# Side-chain recognition at the surface of a HEPN family nuclease

The target is a HEPN family nuclease from Eubacteriales, possibly a single domain of the full protein. Its site is a largely helical surface bordered by strands and loops, and the binder is a three-helix miniprotein of 72 residues. Every structure and binding outcome here comes from computation rather than measurement.

Target sequence: MEIKHFDKEFIERTKNIVQTQCKEDFEYDVTLLLNCMLGLVSLPTERTKAGQSLFKQECVNKLKNMGVIINSTDDDKTFRTVKNALSPMNIAPQNMDGVIDSIIIKDRRESSAPVHTELRFTVTQLKEFALFVADKHLERYANKITSKKK

Starting binder sequence: SERNPEELFYAMIELYSEYLKAMRKAAKKGKDDEVAERIEAKFRKKFRKVLKKFGMSDEEVDRYVDLLLGPQ

Co-folded model of the target and the binder:
Amino acid sequence: MEIKHFDKEFIERTKNIVQTQCKEDFEYDVTLLLNCMLGLVSLPTERTKAGQSLFKQECVNKLKNMGVIINSTDDDKTFRTVKNALSPMNIAPQNMDGVIDSIIIKDRRESSAPVHTELRFTVTQLKEFALFVADKHLERYANKITSKKK
Amino acid sequence: SERNPEELFYAMIELYSEYLKAMRKAAKKGKDDEVAERIEAKFRKKFRKVLKKFGMSDEEVDRYVDLLLGPQ
């Protein structure tokens, strides 16, 4: 892997995993899928405040449109909850007969504080969101190449 | 032996986060491909150790790690 292209190669590899390898009936496929989603959302690729705000709005709109259960009306808290979910204390898998079938992502001010925001994903919603985020990143790379040529 | 999917789930999230941070830091610093290969080799061993601890067969471990980090 060429390290200077890590983010682009990571996005492409991760999208392919989500599209082709994650199966809903294998317990470790959900773990793989969640790692893929968290890796994609954690990429800090927008440099401008306008670009960051647009990306946030697109992500929050996608979460709402696909029917993710969201217990907050605050879009900033909603976006931060998914973007900062790389802490084990913020993730609660839901188990049925040893199979993870949904994921709850929580956010709080600190470990002793009450949860202020909660998102509930089905496995299908995790997959759809991961692909959406991957595509948003790839669009940005495509536009960057076109702009640089002219 | 019984596998605990929740414990594996948390261990993998934590380890994957460390992997991504290490790779992104190396890319930001302009490190060369040999550094990237060393980081990936290190984390490949770490992922294998965790997955085996939770009862995955050698075949399952190899498949999972190759998907996540790319084949060798």

The binder's first helix runs from the target's Pro93 and Ile100, past Leu34, Asn35 and Phe10, to Phe6 and Ile3. Each design mutates the running best, initially the starting binder, and only an improvement replaces it.

## P5E+E60W

It seems from the prediction that the P5E+E60W variant binds about as strongly as the running best. In the first helix, Glu5 rests against the target's Tyr28 and Ile100, which proline only grazes. In the third, Trp60 makes firmer contact with the target's Phe26 than glutamate does. The added contact brings no evident gain.

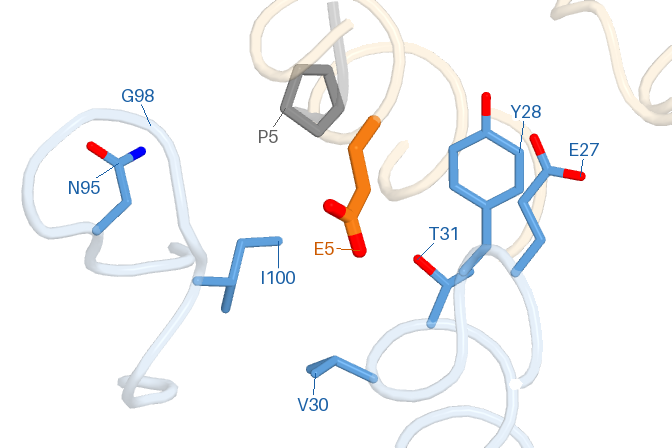
P5E near the target's Tyr28 and Ile100, with the old side chain gray, the new one orange and target residues blue. Dashes in these pictures mark polar contacts in a single prediction; the text follows the consensus of the predictions, so the two can differ.

## Y19A+A36L

With Y19A+A36L, the binder is expected to bind less tightly. Tyr19, in the first helix, hydrogen-bonds to the target's Arg13, while Ala36, in the second, sits against the target's Ile3. The mutant cannot be placed reliably on the target. Losing the tyrosine or crowding Ile3 with leucine could each be responsible.

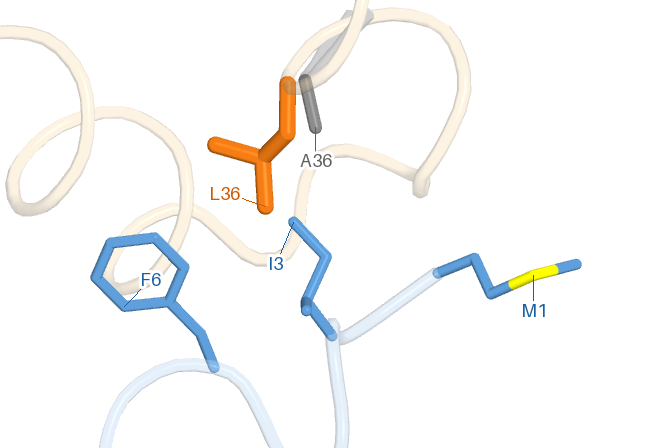
A36L beside the target's Met1, Ile3 and Phe6.

## E14D+Y16I

Following E14D+Y16I, this binder is predicted to bind as tightly as the running best. Binder position 14 only brushes the target's Pro88 with either acid. Ile16 keeps the tyrosine's contact with the target's Asn35 but no longer reaches Phe10, suggesting that an aromatic ring is dispensable in this setting.

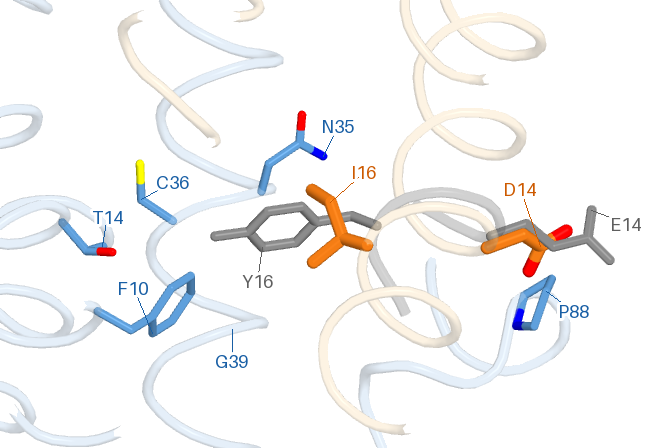
E14D and Y16I with the target's Phe10, Asn35 and Pro88.

## E6Q+Y16N

The binder with E6Q+Y16N matches the running best in predicted binding. Gln6 lies against the target's Pro93 as glutamate does. Asn16 trades packing with the target's Phe10 and Asn35 for a hydrogen bond to the Asn35 backbone. The binder's Arg24 loses its hydrogen bonds to the target's Gly39 and Ser42, so gains and losses may cancel.

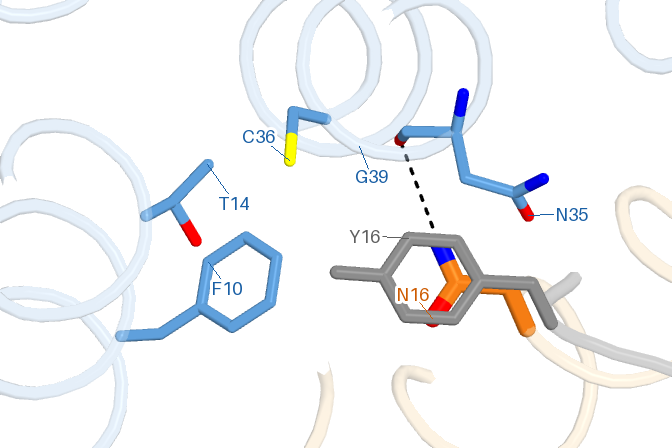
Y16N near the target's Phe10, Asn35 and Gly39.

## L8F+F54I

What L8F+F54I produces is essentially unaltered predicted binding. The larger Phe8 keeps leucine's contact with the target's Tyr28 and also reaches Thr31. Position 54, in the binder's second helix, skims Tyr28 before and after.

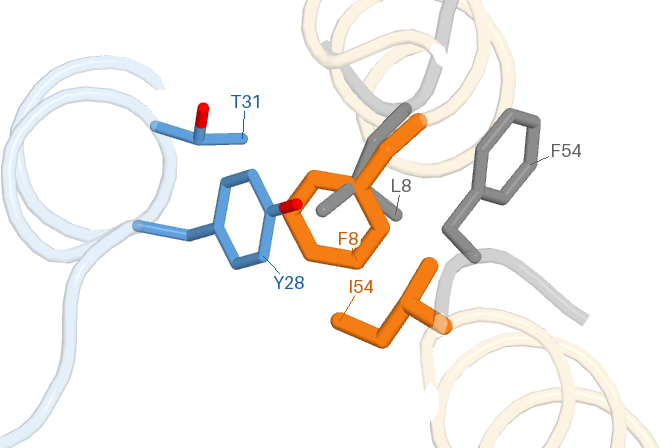
L8F and F54I beside the target's Tyr28 and Thr31.

## R3Y+L8W

The R3Y+L8W variant seems, as modelled, to bind about as strongly as the running best. Trp8 likewise spans the target's Tyr28 and Thr31, while Tyr3, in the binder's opening loop, loses most of arginine's contact with Tyr28. Extra aromatic surface appears to earn little here.

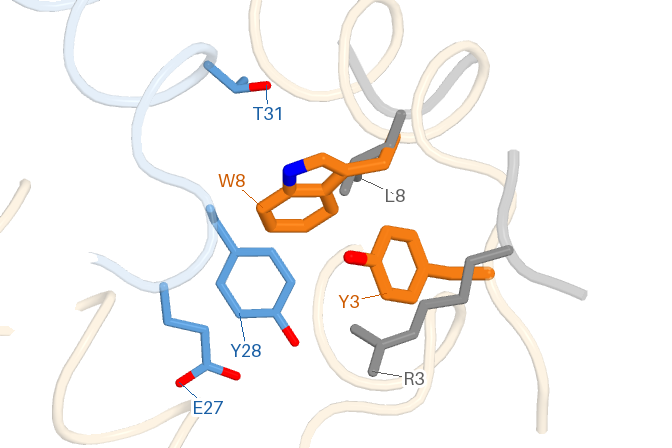
R3Y and L8W around the target's Glu27, Tyr28 and Thr31.

## A26F+F54V

With A26F+F54V, the binder is expected to bind just as tightly. Despite its size, Phe26 in the first helix makes less contact with the target's Ile3 than alanine does. Val54 remains marginal to the target's Tyr28.

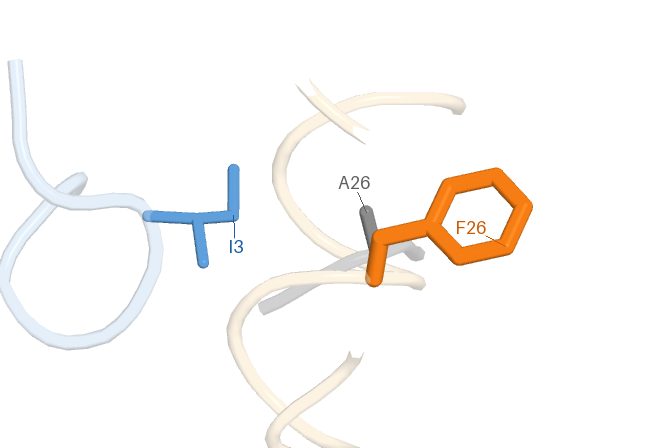
A26F next to the target's Ile3.

## D33Q+F54I

Following D33Q+F54I, predicted binding stays level. Asp33, in the second helix, hydrogen-bonds to the backbone of the target's Ile3 but lies near the like-charged Glu2. Glutamine removes the bond and the repulsion, which may offset each other. Ile54 has no persistent target contact. Nothing has yet displaced the starting binder.

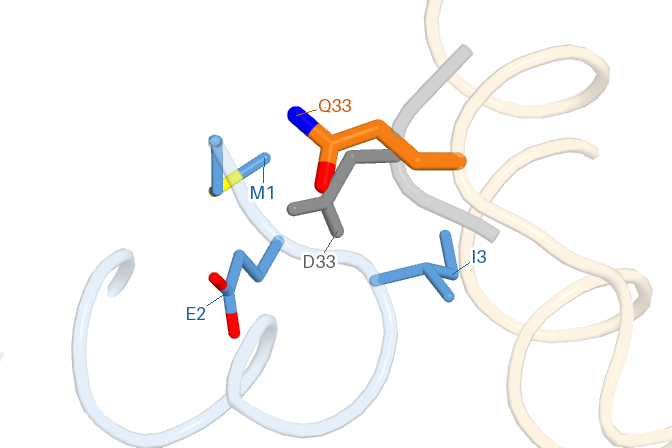
D33Q beside the target's Met1, Glu2 and Ile3.

## F9L

The binder with F9L is predicted to outbind the running best. Phe9 lies in a mostly hydrophobic patch formed by the target's Thr31, Leu34, Ile91, Pro93, Ile100 and Ile103. Leucine engages less of it, chiefly Leu34 and Ile91, while the binder's Pro5 gains contact with the target's Ile100, and its Ile13 with Ser87. A smaller, still nonpolar side chain may let the helix seat better. F9L is carried forward.

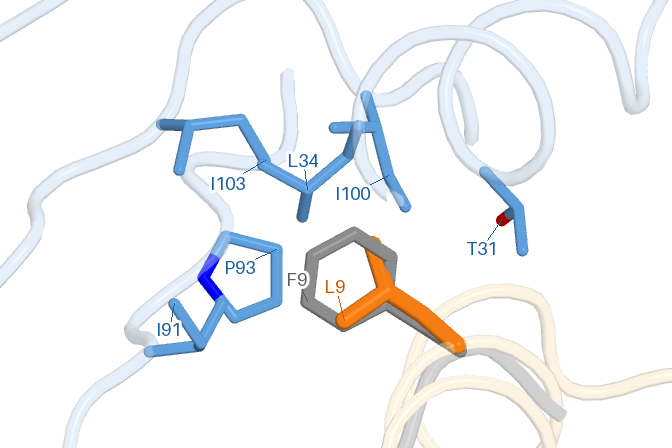
F9L among the target's Thr31, Leu34, Ile91, Pro93, Ile100 and Ile103.

## L9H+D33K

What L9H+D33K produces is weaker predicted binding. His9 hydrogen-bonds to the target's Thr31 and keeps Leu34, but leaves Ile91. Lys33 gives up the bond to the target's Ile3 backbone. A polar ring in the hydrophobic patch is a plausible cost, though the mutations are not separated.

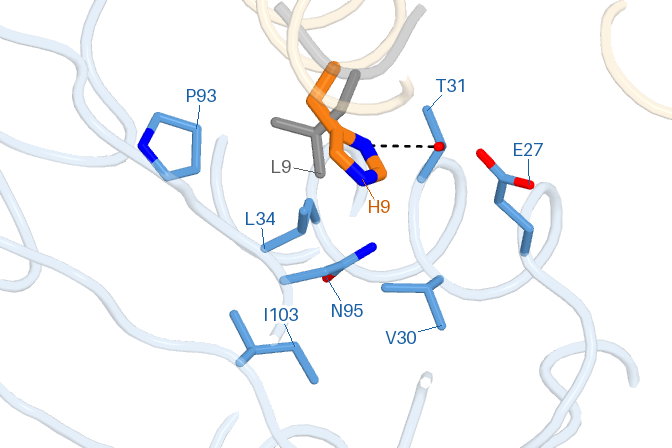
L9H near the target's Val30, Thr31 and Leu34.

## L9S+Y19E

It seems that the L9S+Y19E variant binds less strongly than the running best in the model. Ser9 also hydrogen-bonds to the target's Thr31, but abandons Leu34 and Ile91. Glu19 loses tyrosine's bond to the target's Arg13 and forms no lasting salt bridge in its place. Either loss could matter.

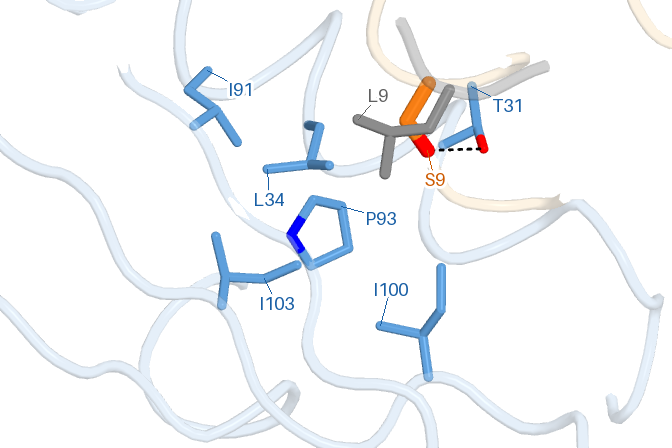
L9S with the target's Thr31, Leu34 and Ile91.

## L20S+M23A

With L20S+M23A, the binder is expected to bind far less tightly. Leu20 and Met23, on successive turns of the first helix, cover the target's Phe10 and Phe6 respectively. With both shortened, no dependable binding geometry emerges, probably because those rings lose their hydrophobic partners.

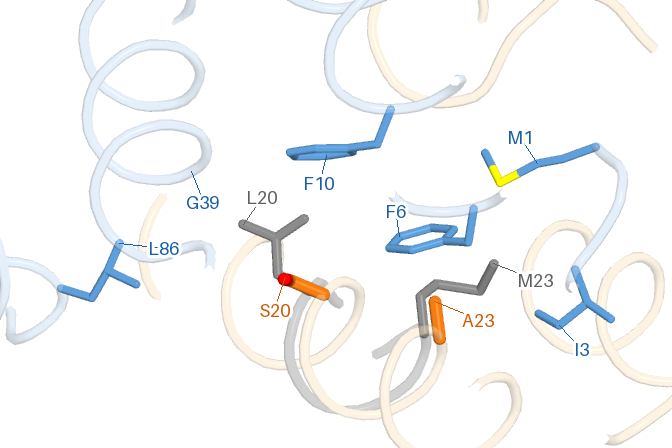
L20S and M23A by the target's Phe6 and Phe10.

## Y16N

Following Y16N, this binder is predicted to bind less tightly. Asn16 replaces tyrosine's packing against the target's Asn35 with hydrogen bonds to its backbone and side chain, and the binder's Leu9 and Tyr10 lose packing with the target's Ile91. The new bonds may not repay the cost of shedding water. Y16N was tolerated alongside Gln6 and Phe9, so its effect apparently depends on context.

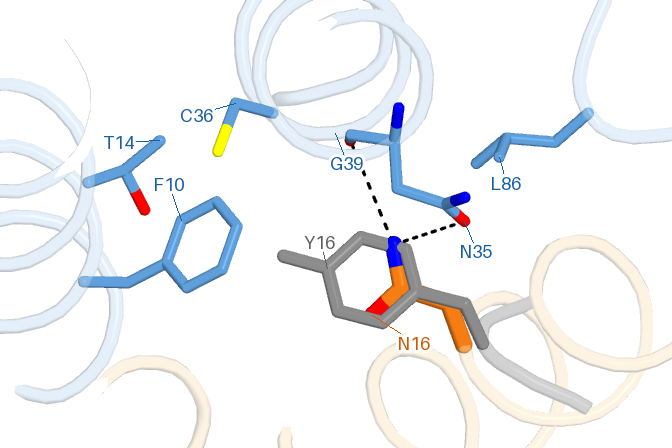
Y16N beside the target's Phe10, Asn35 and Leu86.

## E6L

The binder with E6L underperforms the running best in the prediction. Leu6 meets the target's Pro93 just as glutamate does, although the binder's Leu9 slips from the target's Ile91. These contacts do not clearly explain the result, but the earlier tolerance of glutamine is consistent with a preference for polarity at position 6.

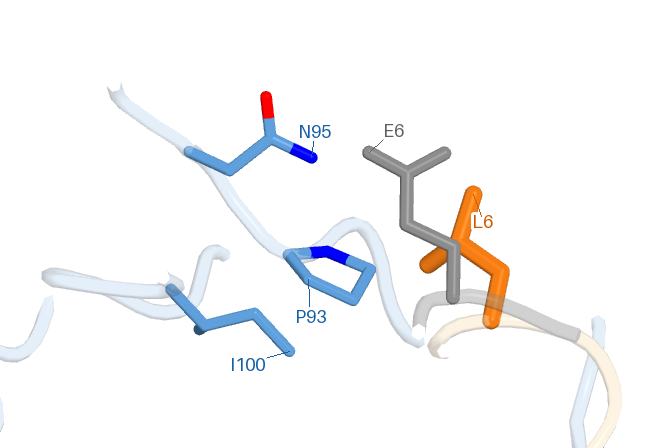
E6L near the target's Pro93, Asn95 and Ile100.

## N4D+A27S

What N4D+A27S produces is tighter predicted binding. Loop position 4 of the binder has no stable target contact with either residue. Ser27 preserves alanine's packing against the target's Ile3 and adds a hydrogen bond to its backbone. A small hydroxyl side chain plausibly suits this loop's available backbone, although Asp4 could contribute indirectly. Both mutations join F9L in the running best.

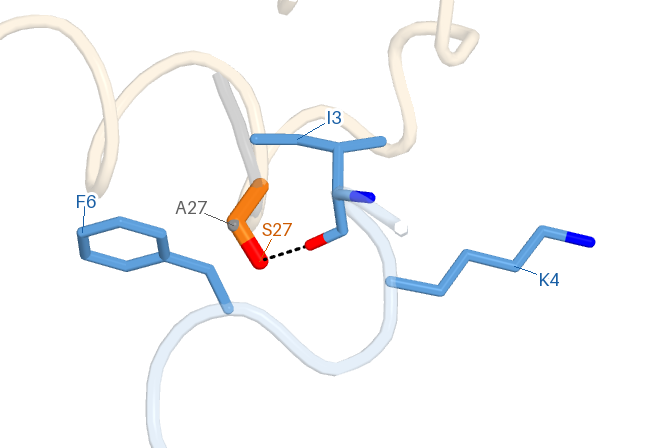
A27S beside the target's Ile3, Lys4 and Phe6.

## L9N+L20T

The L9N+L20T variant seems, by computation, to bind far less strongly than the running best. Asn9 hydrogen-bonds to the target's Thr31 but loses Leu34. Thr20 still touches the target's Phe10, with less nonpolar surface to offer. Making both leucines polar probably weakens the helix's hydrophobic grip.

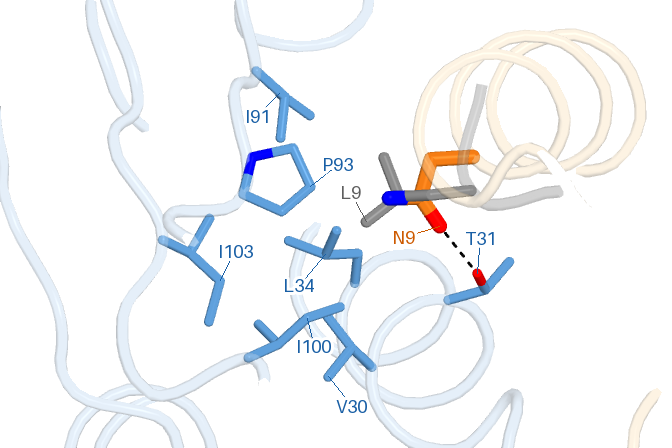
L9N with the target's Thr31, Leu34 and Ile91.

## E2K+D33N

With E2K+D33N, the binder is expected to bind just as tightly. Binder position 2 stays clear of the target. Asn33 retains aspartate's bond to the target's Ile3 backbone and touches the target's Glu2, so the negative charge appears unnecessary.

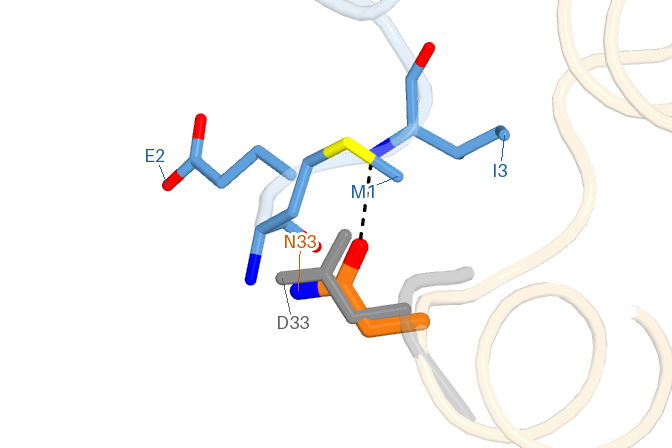
D33N next to the target's Met1, Glu2 and Ile3.

## I13T+E40D

Following I13T+E40D, this binder is predicted to bind more tightly. Ile13 contacts the target's Leu34, Leu86, Ser87 and Pro88, whereas threonine hydrogen-bonds to Asn35 instead. In the second helix, Asp40 settles against the target's Met1, which glutamate only grazes. The binder's Tyr19 exchanges its bond to the target's Arg13 for packing with Phe6, and its Met23 reaches Met1. The helix may be finding a better fit, but neither mutation can be credited alone. Both are kept.

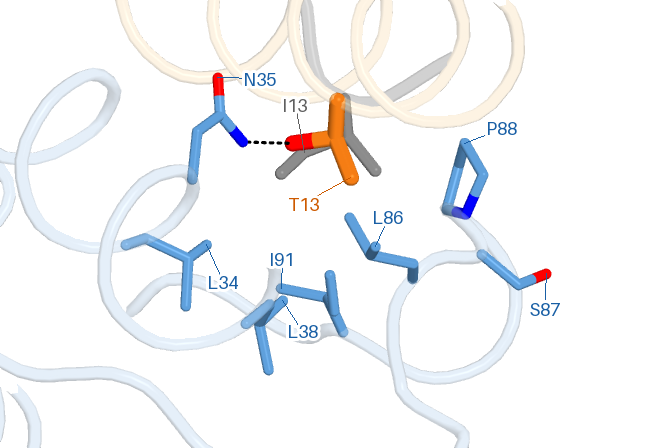
I13T among the target's Leu34, Asn35, Leu86 and Pro88.

## L8H+D33K

The binder with L8H+D33K matches the running best in predicted binding. His8 contacts the target's Tyr28 and Thr31 more fully than leucine, while Lys33 loses the bond to the target's Ile3 backbone. This tolerance of lysine hints that His9 caused the earlier decline with L9H+D33K.

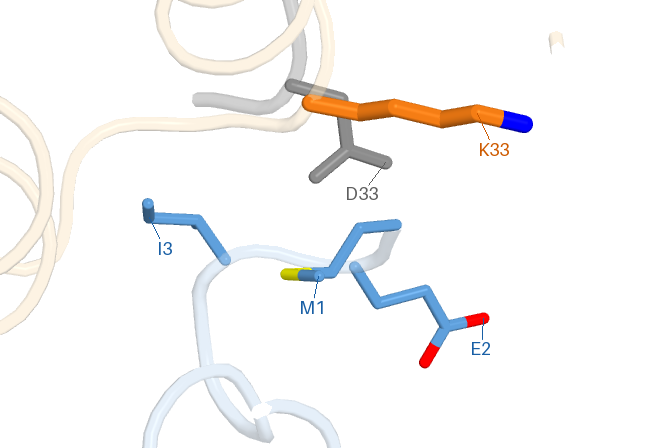
D33K beside the target's Met1, Glu2 and Ile3.

## The resulting complex

The best design overall carries N4D+F9L+I13T+A27S+E40D. It is predicted to bind far better than the starting binder, with a confidently modelled interface.

Final binder sequence: SERDPEELLYAMTELYSEYLKAMRKASKKGKDDEVAERIDAKFRKKFRKVLKKFGMSDEEVDRYVDLLLGPQ

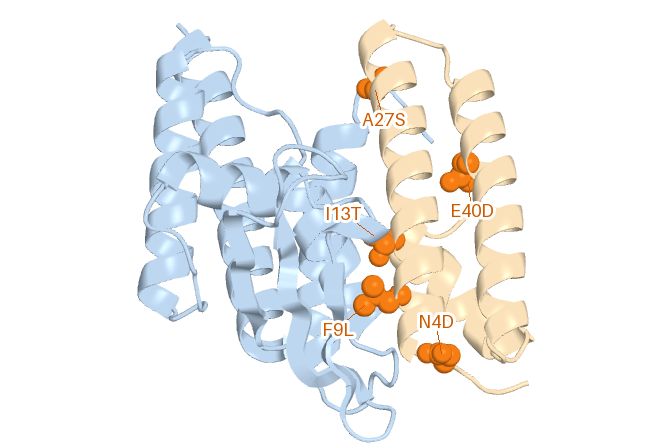
The whole final complex, with the target pale blue, the binder pale orange and side chains that differ from the start as orange spheres.

## What the target asks of a binder

The predictions favor a first helix with hydrophobic anchors: leucine at position 9 against the target's Leu34, and Leu20 and Met23 over the target's Phe10 and Phe6. Only the preference for leucine over phenylalanine at position 9 is isolated. Among the binder's untested residues, Tyr10 bonds to the target's Ile91 backbone, and Arg24 to the target's Gly39 backbone and Ser42.

Small polar side chains are favored where they meet a partner, with Thr13 at the target's Asn35 and Ser27 at its Ile3 backbone, though these arrive together with Asp40 and Asp4 respectively. The predictions also favor keeping Tyr16 and a polar residue at binder position 6.

They argue against polar residues at binder position 9, even those that bond to the target's Thr31, against shrinking positions 20 and 23 together, and against pairing Y19A with A36L. Binder positions 8, 33 and 54 tolerate several side chains, and added bulk at positions 8, 26 and 60 brings no predicted gain in the combinations tried.